# Fitting an antibody to a DUF2007 domain from Christensenella

The surface covered by the starting antibody ran from a strand near the target's N-terminus, across its last helix, to a short tail of glycine and alanine. The target was a DUF2007 domain-containing protein from Christensenella, and the sequence used may be just one domain of it. Every structure and outcome here was computed, so these are predictions of binding rather than measurements.

Target sequence: MIPCRRQEILKTPSVQKFSEVKNFLASKQILCDYSIDYRCHTGKCGEMRHLYVRDADYTRACEALRVILGAG

Starting antibody Fv: VH: QVQLVQSGAEVKKPGASVKLSCKASGYTFTNYGIHWVRQAPGQSLEWLGWIKIKYDITQYSQKFQDRVTITRDTSARTSYMELSSLRSGDTAVYFCARASVRTPPRPFDYWGKGTLVTVSS VL: DIQMTQSPDSLAVSLGERATINCKSSQSLLSYYYKKNYLAWYQQKPGQPPKVLIYWASNRFSGVPDRFSASGSGTDFTLTISSLQAADVAVYYCHQYLLIRHTFGQGTKVEIK

A model of the two together, with the target as the first chain:
């Protein structure tokens, strides 16, 4: 099968927030994929976590994120 | 009094990058997100992305996600937007705007005056 | 992404008359969790940033004159200026903030006839 198209819904250096969001989306039956890259910004280096959902789940994921993260 | 003070106009050549700043004052910086929106001459508003200041969470327009990076420095009360691989179609006024993190979600209640970025040979 | 389409593109209205601007979204803007329509209206004058007028489809922001009103739900929304004044000459934009990826209408220019 051709790989499913996915959209990034979250990018954060916070392991805690990443895990909370990933677990919440899973509890709503929203499949997540993720990647981790290593980034250095002026004197600070660390991991950046990216969370993805399938295109078909994007609208549901957007609404769910506001429940767990607040708006902004 | 709420202010979003944006950096000055930029002139860039195609292929270069630009990094714009938006300094906030008059409110609790971590209680808001900062959104970046651009407007090409004579055209509509185009959302680029945003950062939730408290948690350093970013989300981007699909069109720009490979070229835009939004960051913040909480101690300086400043958000930055960097756009790379500039082309003439990137000529626009770039606004920062804030939105409250409180639910239910609300729109952008205060905007900076904008920064003109001109991309020309 | 949610596409936002305004009509008309431009509108000429005599002073003191009613101006009506429509906005359609490609999908419902009614939030599942909060039952609010995440639709805003902005006014933009030349050389200035946009200024918010309406949130949640129908709520006026503080300081916005009473002649501005708005209504609609789901996919169809309307901004009304009940008695047009010279200060209301501007471009008006609708804005959806239901999804992470925000979108705006193409704008409606309001002029004095």
């Amino acid at each position: 099968m051709i790989p499913c198209r996915r959209q990034e819904i979250l990018k954060t250096p916070s392991v805690q927030k990443f895990s909370e969001v990933k677990n919440f989306l899973a509890s709503k039956q929203i499949l997540c994929d993720y990647s981790i890259d290593y980034r250095c910004h002026t004197g600070k280096c660390g991991e950046m976590r990216h969370l993805y959902v399938r295109d078909a789940d994007y609208t549901r994921a957007c609404e769910a994120l506001r429940v767990i993260l607040g708006a902004g | 009094q709420v202010q979003l003070v944006q950096s000055g106009a930029e002139v860039k050549k195609p292929g270069a990058s630009v990094k714009l700043s938006c300094k906030a004052s008059g409110y609790t910086f971590t209680n808001y997100g900062i959104h970046w929106v651009r407007q090409a001459p004579g055209q509509s508003l185009e959302w680029l992305g945003w950062i939730k200041i408290k948690y350093d969470i970013t989300q981007y327009s699909q069109k720009f996600q490979d070229r835009v990076t939004i960051t913040r420095d909480t101690s300086a009360r400043t958000s930055y937007m960097e756009l790379s691989s500039l082309r003439s179609g990137d000529t626009a006024v770039y606004f920062c705007a804030r939105a409250s993190v409180r639910t239910p979600p609300r729109p952008f209640d205060y905007w900076g005056k904008g920064t003109l970025v001109t991309v020309s040979s | 992404d949610i596409q936002m389409t305004q009509s008309p593109d431009s509108l000429a209205v005599s002073l003191g008359e009613r101006a009506t601007i429509n906005c359609k979204s490609s999908q419902s803007l009614l939030s599942y969790y909060y039952k609010k329509n995440y639709l805003a209206w902005y006014q933009q004058k030349p050389g200035q940033p946009p200024k918010v007028l309406i949130y949640w489809a129908s709520n006026r922001f503080s300081g916005v004159p009473d002649r501005f009103s708005a209504s609609g739900s789901g996919t169809d929304f309307t901004l009304t200026i009940s008695s047009l004044q010279a200060a209301d000459v501007a471009v008006y934009y609708c804005h959806q903030y239901l999804l992470i990826r925000h979108t705006f209408g193409q704008g409606t220019k309001v002029e004095i006839k």

Heavy-chain residues carry the prefix H:, light-chain residues carry L:, and unprefixed residues belong to the target. Numbering is sequential along each chain.

At the outset, CDR-H2 lay along the strand at I9 to K11, while CDR-H3 met the tail from G70 to G72. CDR-L1 and CDR-L3 covered the helix around E63 and R66. Each design was built on the best so far, the incumbent, and compared with it.

Design 1. The substitution L:Y33→G removed a CDR-L1 ring that had rested against E63, A64 and V67 on the helix. The prediction was essentially unchanged, and the starting antibody remained the incumbent. Glycine made no lasting contact, and L:L98 also lost its packing against E63. Evidently the tyrosine contributed little overall, even though it covered part of the helix.

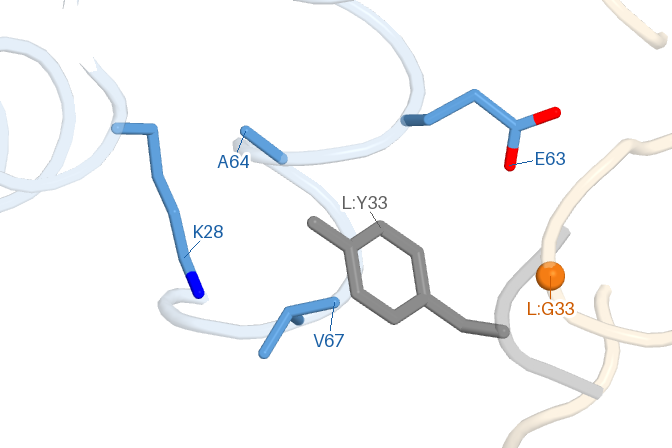
L:Y33→G, with the old side chain in gray, the new residue in orange, and target residues K28, E63, A64 and V67 in blue. These views use one predicted model apiece and draw its polar contacts as dashes; the description keeps to bonds found in a majority of the models.

Design 2. H:I57→Q was paired with L:Y38→Q. The CDR-H2 isoleucine had nestled against L10 and L69, while the CDR-L1 tyrosine only grazed R66. The calculation strongly disfavored the pair, which was dropped. The model could not place this antibody with confidence, so no new contacts could be read. Putting a polar amide against two leucines was a plausible cause, although the light-chain change may have mattered too.

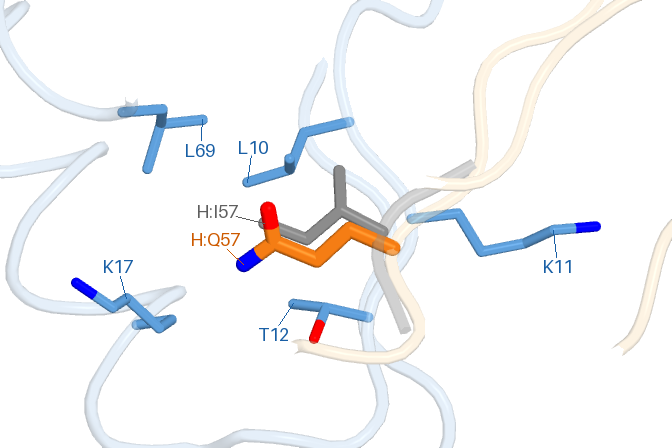
H:I57→Q laid onto the earlier design's pose, with L10, K11, T12, K17 and L69.

Design 3. H:A99→F enlarged a CDR-H3 residue touching the terminal G72, and L:H102→Q replaced a CDR-L3 residue with no regular target contact. The result was a predicted gain, and this became the incumbent. Phenylalanine kept the G72 contact, and glutamine brushed R66. H:W50 gained a hydrogen bond to the backbone of G72, and H:D56 and H:I57 engaged T12, though H:V101 loosened its hold on A71. The ring may have filled space beside the slender tail, but neither substitution was tested alone.

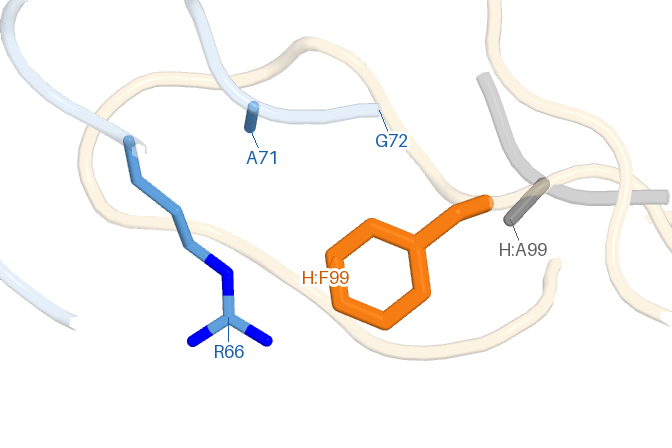
H:A99→F beside R66, A71 and G72.

Design 4. H:S100→P and H:V101→G altered adjacent CDR-H3 residues that by now made only glancing contact with A71 and G72. The calculation favored them, and both were carried forward. Proline formed a backbone-to-backbone hydrogen bond with G72, while glycine skimmed the tail. H:K52 closed onto L69 and G72, although some hydrogen bonds were lost, including the one from H:H35 to G72. A rigid proline followed by a flexible glycine may have shaped the loop to meet a tail that offers mostly backbone.

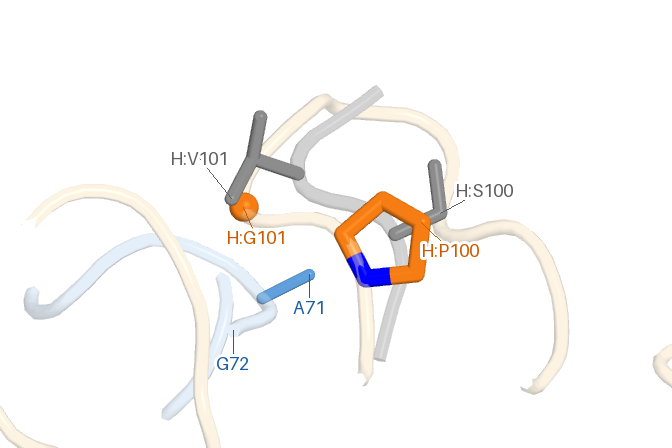
H:S100→P and H:V101→G next to A71 and G72.

Design 5. H:Y55→P came with L:L98→F. The CDR-H2 tyrosine had leaned on K17 and L69, and the CDR-L3 leucine had touched T59 and E63 while its backbone hydrogen-bonded to R66. A large predicted loss followed, leaving the incumbent in place. No reliable binding pose emerged. Proline might have distorted CDR-H2, or phenylalanine might have crowded the helix, and the two possibilities could not be separated.

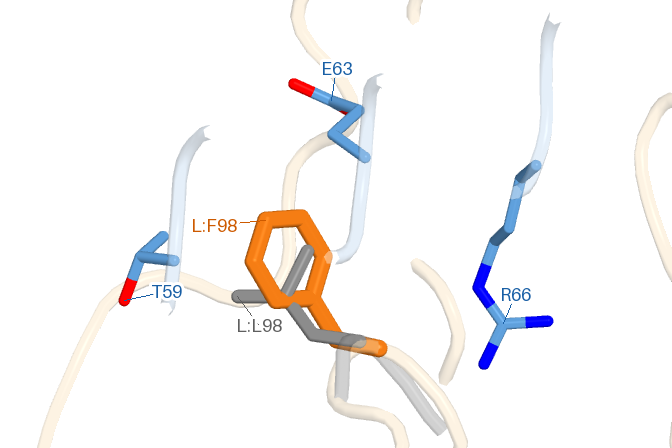
L:L98→F near T59, E63 and R66.

Design 6. H:D56→T changed a residue that touched P13 and hydrogen-bonded to T12 through its backbone, while H:G101→R added a long, charged side chain where glycine had skimmed the tail. This combination was heavily disfavored by the calculation and was set aside. Threonine kept the aspartate's contacts, and arginine only grazed A71 and G72. Packing was lost between H:K52 and L69 and between L:Y33 and V67, but these modest shifts did not explain so large a drop.

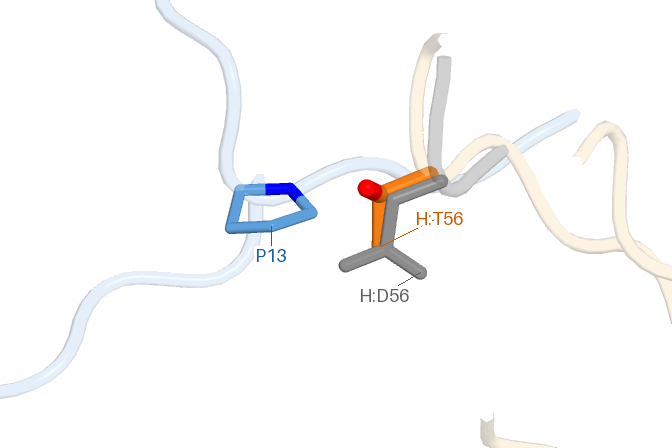
H:D56→T beside P13.

Design 7. H:Y32→W was combined with L:Y97→N. The CDR-H1 tyrosine had just reached G72, and the CDR-L3 tyrosine had hydrogen-bonded to R66 through its backbone. The design showed a predicted loss and was not kept. Tryptophan found no consistent contact, asparagine preserved the R66 bond, and H:K52 again stopped packing against L69. Either tyrosine may have been supporting the shape of its loop.

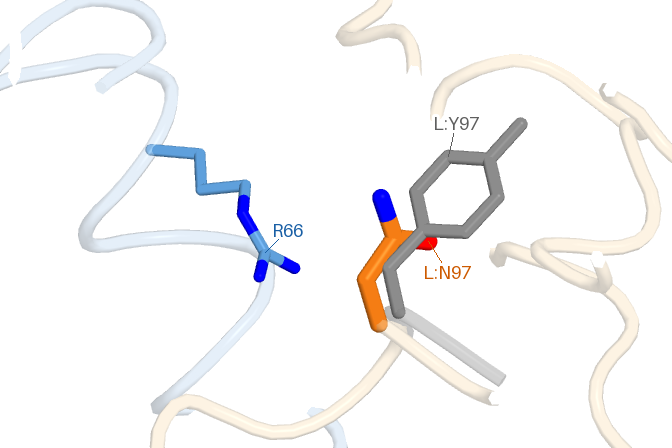
L:Y97→N with R66.

Design 8. L:Y97→E changed that same R66-bonding position on its own, placing an acid near the arginine. The predicted loss was large, and the incumbent stayed. The backbone bond survived, but no salt bridge appeared, and across the interface H:K52 lost its grip on L69 and G72. This suggested that the tyrosine side chain helped organize the binding site, a role its direct target contact did not reveal.

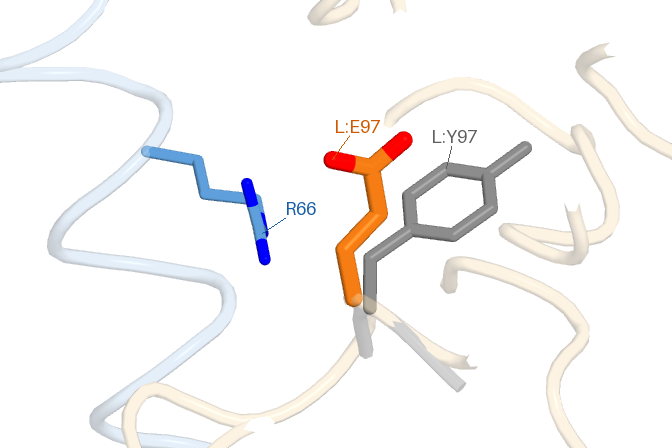
L:Y97→E with R66.

Design 9. L:Y97→H put a smaller ring at the position that bonded to R66, and H:G33→P replaced a CDR-H1 glycine lightly touching G72. The calculation came out strongly against the pair, so neither was retained. Histidine kept the backbone bond, proline made no persistent contact, and H:D56 and H:I57 let go of T12. The proline may have shared the blame, but the result fit the idea that polar replacements could not supply the support tyrosine gave.

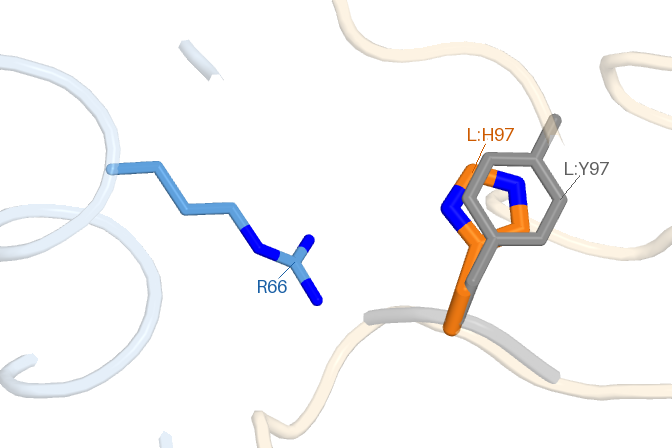
L:Y97→H with R66.

Design 10. H:Y32→N replaced the tyrosine at the fringe of G72, and L:I100→E replaced a CDR-L3 isoleucine tucked against I9 and C62. Together they gave a predicted loss and were discarded. Asparagine still brushed G72. Glutamate touched C62 and L65 and formed a salt bridge with R66, but it no longer reached I9, and H:D56 lost its contacts with T12 and P13. Placing a charge in this nonpolar patch may have cost more than the salt bridge returned, though the asparagine could also have contributed.

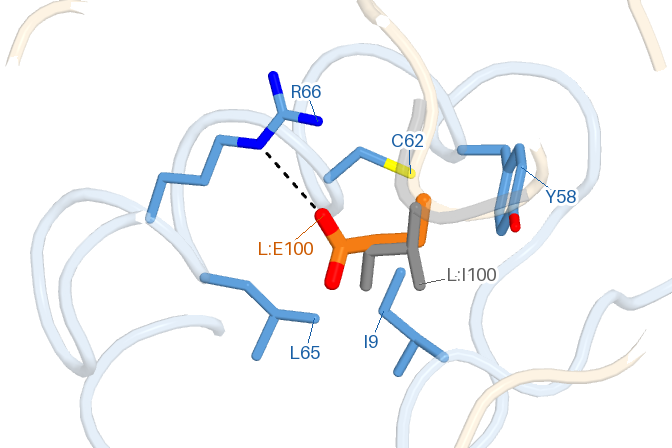
L:I100→E among I9, Y58, C62, L65 and R66.

Design 11. L:L99→Y replaced a CDR-L3 leucine that sat against Y58, T59 and C62, with its backbone bonded to R66. The substitution was disfavored by the calculation, and leucine stayed. Tyrosine kept those contacts except the one with C62, while the hydrogen bonds from L:Q27 to T59 and from L:S31 to E63 disappeared. A broad, flat ring probably fit this part of the helix less well than a compact, branched side chain.

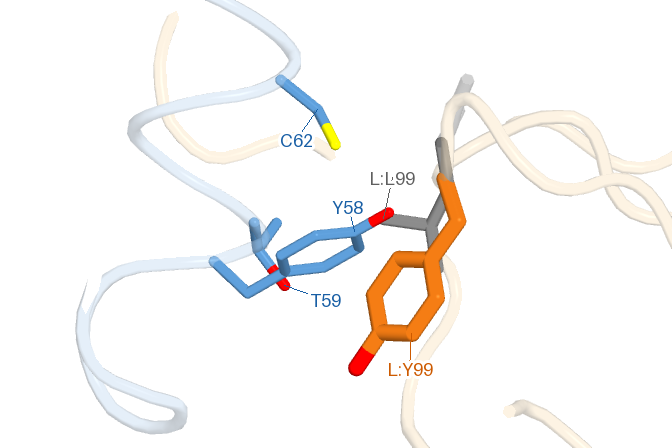
L:L99→Y against Y58, T59 and C62.

Design 12. H:Q59→Y changed a CDR-H2 glutamine that touched I9 and hydrogen-bonded to the backbone of both E8 and I9. A predicted loss resulted, so the incumbent held. Tyrosine retained only the bond to I9, and H:K52 and H:D56 lost hydrogen bonds as well. Glutamine's amide can both donate and accept hydrogen bonds at the end of a flexible arm, which likely suited the exposed strand better.

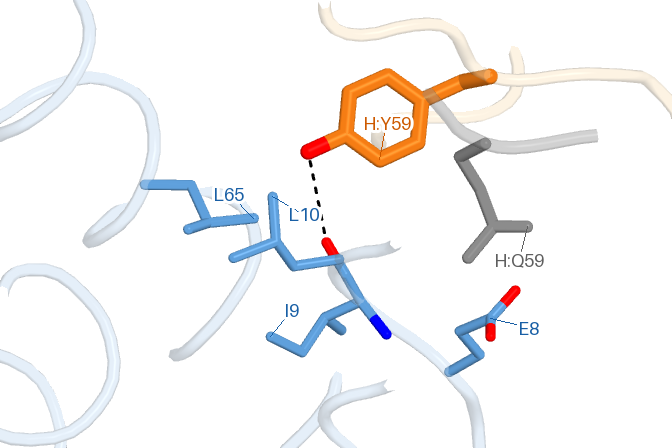
H:Q59→Y alongside E8, I9, L10 and L65.

Design 13. H:D56→Y and H:I57→Y put two rings side by side in CDR-H2. The aspartate had engaged T12 and P13, and the isoleucine had lain against L10, T12 and L69. The pair brought a steep predicted loss and went no further. H:Y56 made no stable contact, H:Y57 touched L10 and L65 instead of its old set of partners, and the backbone pairing of H:T58 with K11 broke. The added bulk probably pushed the loop off the strand.

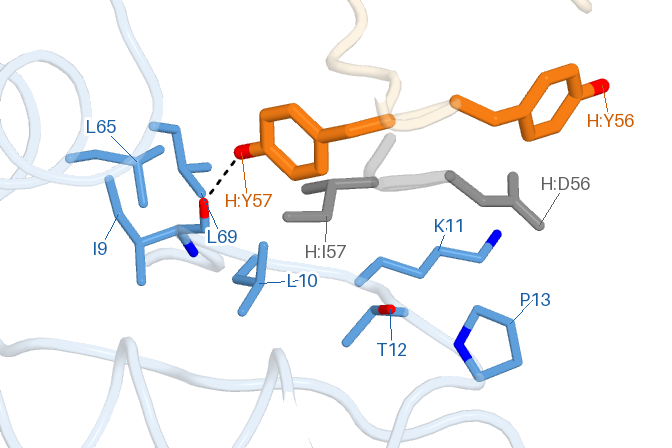
H:D56→Y and H:I57→Y with I9 through P13, L65 and L69.

Design 14. H:T58→F changed the CDR-H2 residue whose backbone paired with that of K11. The calculation favored it, making this the new incumbent. The backbone bond held, and the ring settled against K11, H41 and M48. H:Q59 gained a hydrogen bond to E8, and the framework residue H:Q65 gained one to K11. Phenylalanine apparently reached a surface that threonine was too short to use, adding packing without disturbing the strand pairing.

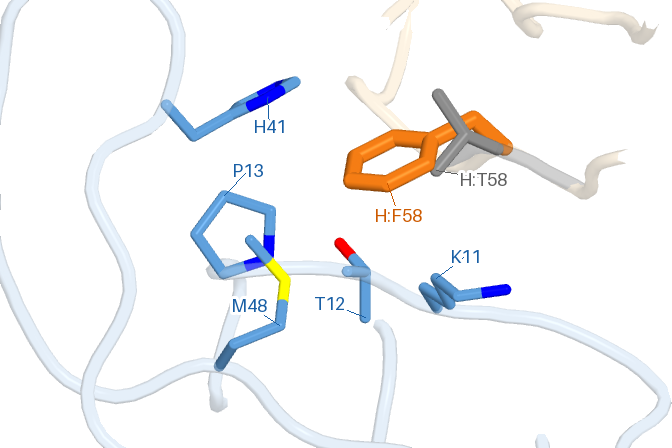
H:T58→F with K11, T12, P13, H41 and M48.

Design 15. L:S31→N altered a CDR-L1 serine in light contact with E63, and L:L99→F replaced the leucine that met Y58, T59, C62 and R66. The outcome was a predicted loss, and the incumbent was retained. Both new residues kept their predecessors' contacts, but neighboring L:L98 lost T59 and its bond to R66, and H:G101 lost its bond to A71. As in design 11, a ring here may have displaced its neighbors, although the asparagine's share was unknown.

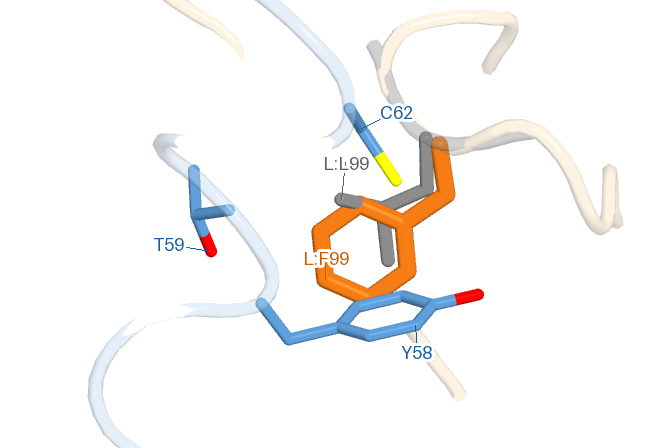
L:L99→F against Y58, T59 and C62.

The best overall was design 14, which carried H:T58→F, H:A99→F, H:S100→P, H:V101→G and L:H102→Q. Its interface was modelled with confidence, and its predicted binding was far better than that of the starting antibody.

Final sequence: VH: QVQLVQSGAEVKKPGASVKLSCKASGYTFTNYGIHWVRQAPGQSLEWLGWIKIKYDIFQYSQKFQDRVTITRDTSARTSYMELSSLRSGDTAVYFCARFPGRTPPRPFDYWGKGTLVTVSS VL: DIQMTQSPDSLAVSLGERATINCKSSQSLLSYYYKKNYLAWYQQKPGQPPKVLIYWASNRFSGVPDRFSASGSGTDFTLTISSLQAADVAVYYCHQYLLIRQTFGQGTKVEIK

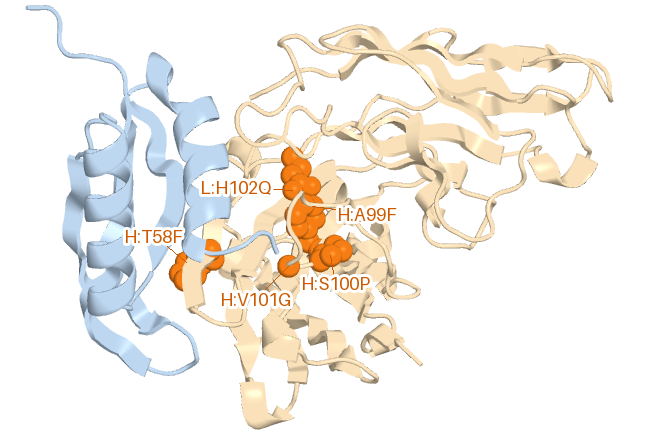
The whole final complex, with the target in pale blue, the antibody in pale orange, and side chains that differ from the start as orange spheres.

Along the target's strand, the predictions favored backbone pairing with K11 and a phenylalanine at H:58 reaching H41 and M48. They also favored keeping the branched, nonpolar H:I57 against L10 and L69, and the amide of H:Q59 against E8 and I9. At the tail, the preferred CDR-H3 had phenylalanine, proline and glycine at H:99 to H:101, bonding to the backbone of A71 and G72, with H:W50 and H:K52 helping to hold that end.

On the helix, the predictions favored a CDR-L3 that offered its backbone to R66, with tyrosine at L:97 and aliphatic side chains at L:98 to L:100, whereas the ring of L:Y33 was dispensable. They argued against acids at L:97 or L:100, rings at L:99, and paired tyrosines at H:56 and H:57, though several of those substitutions were tested only alongside another.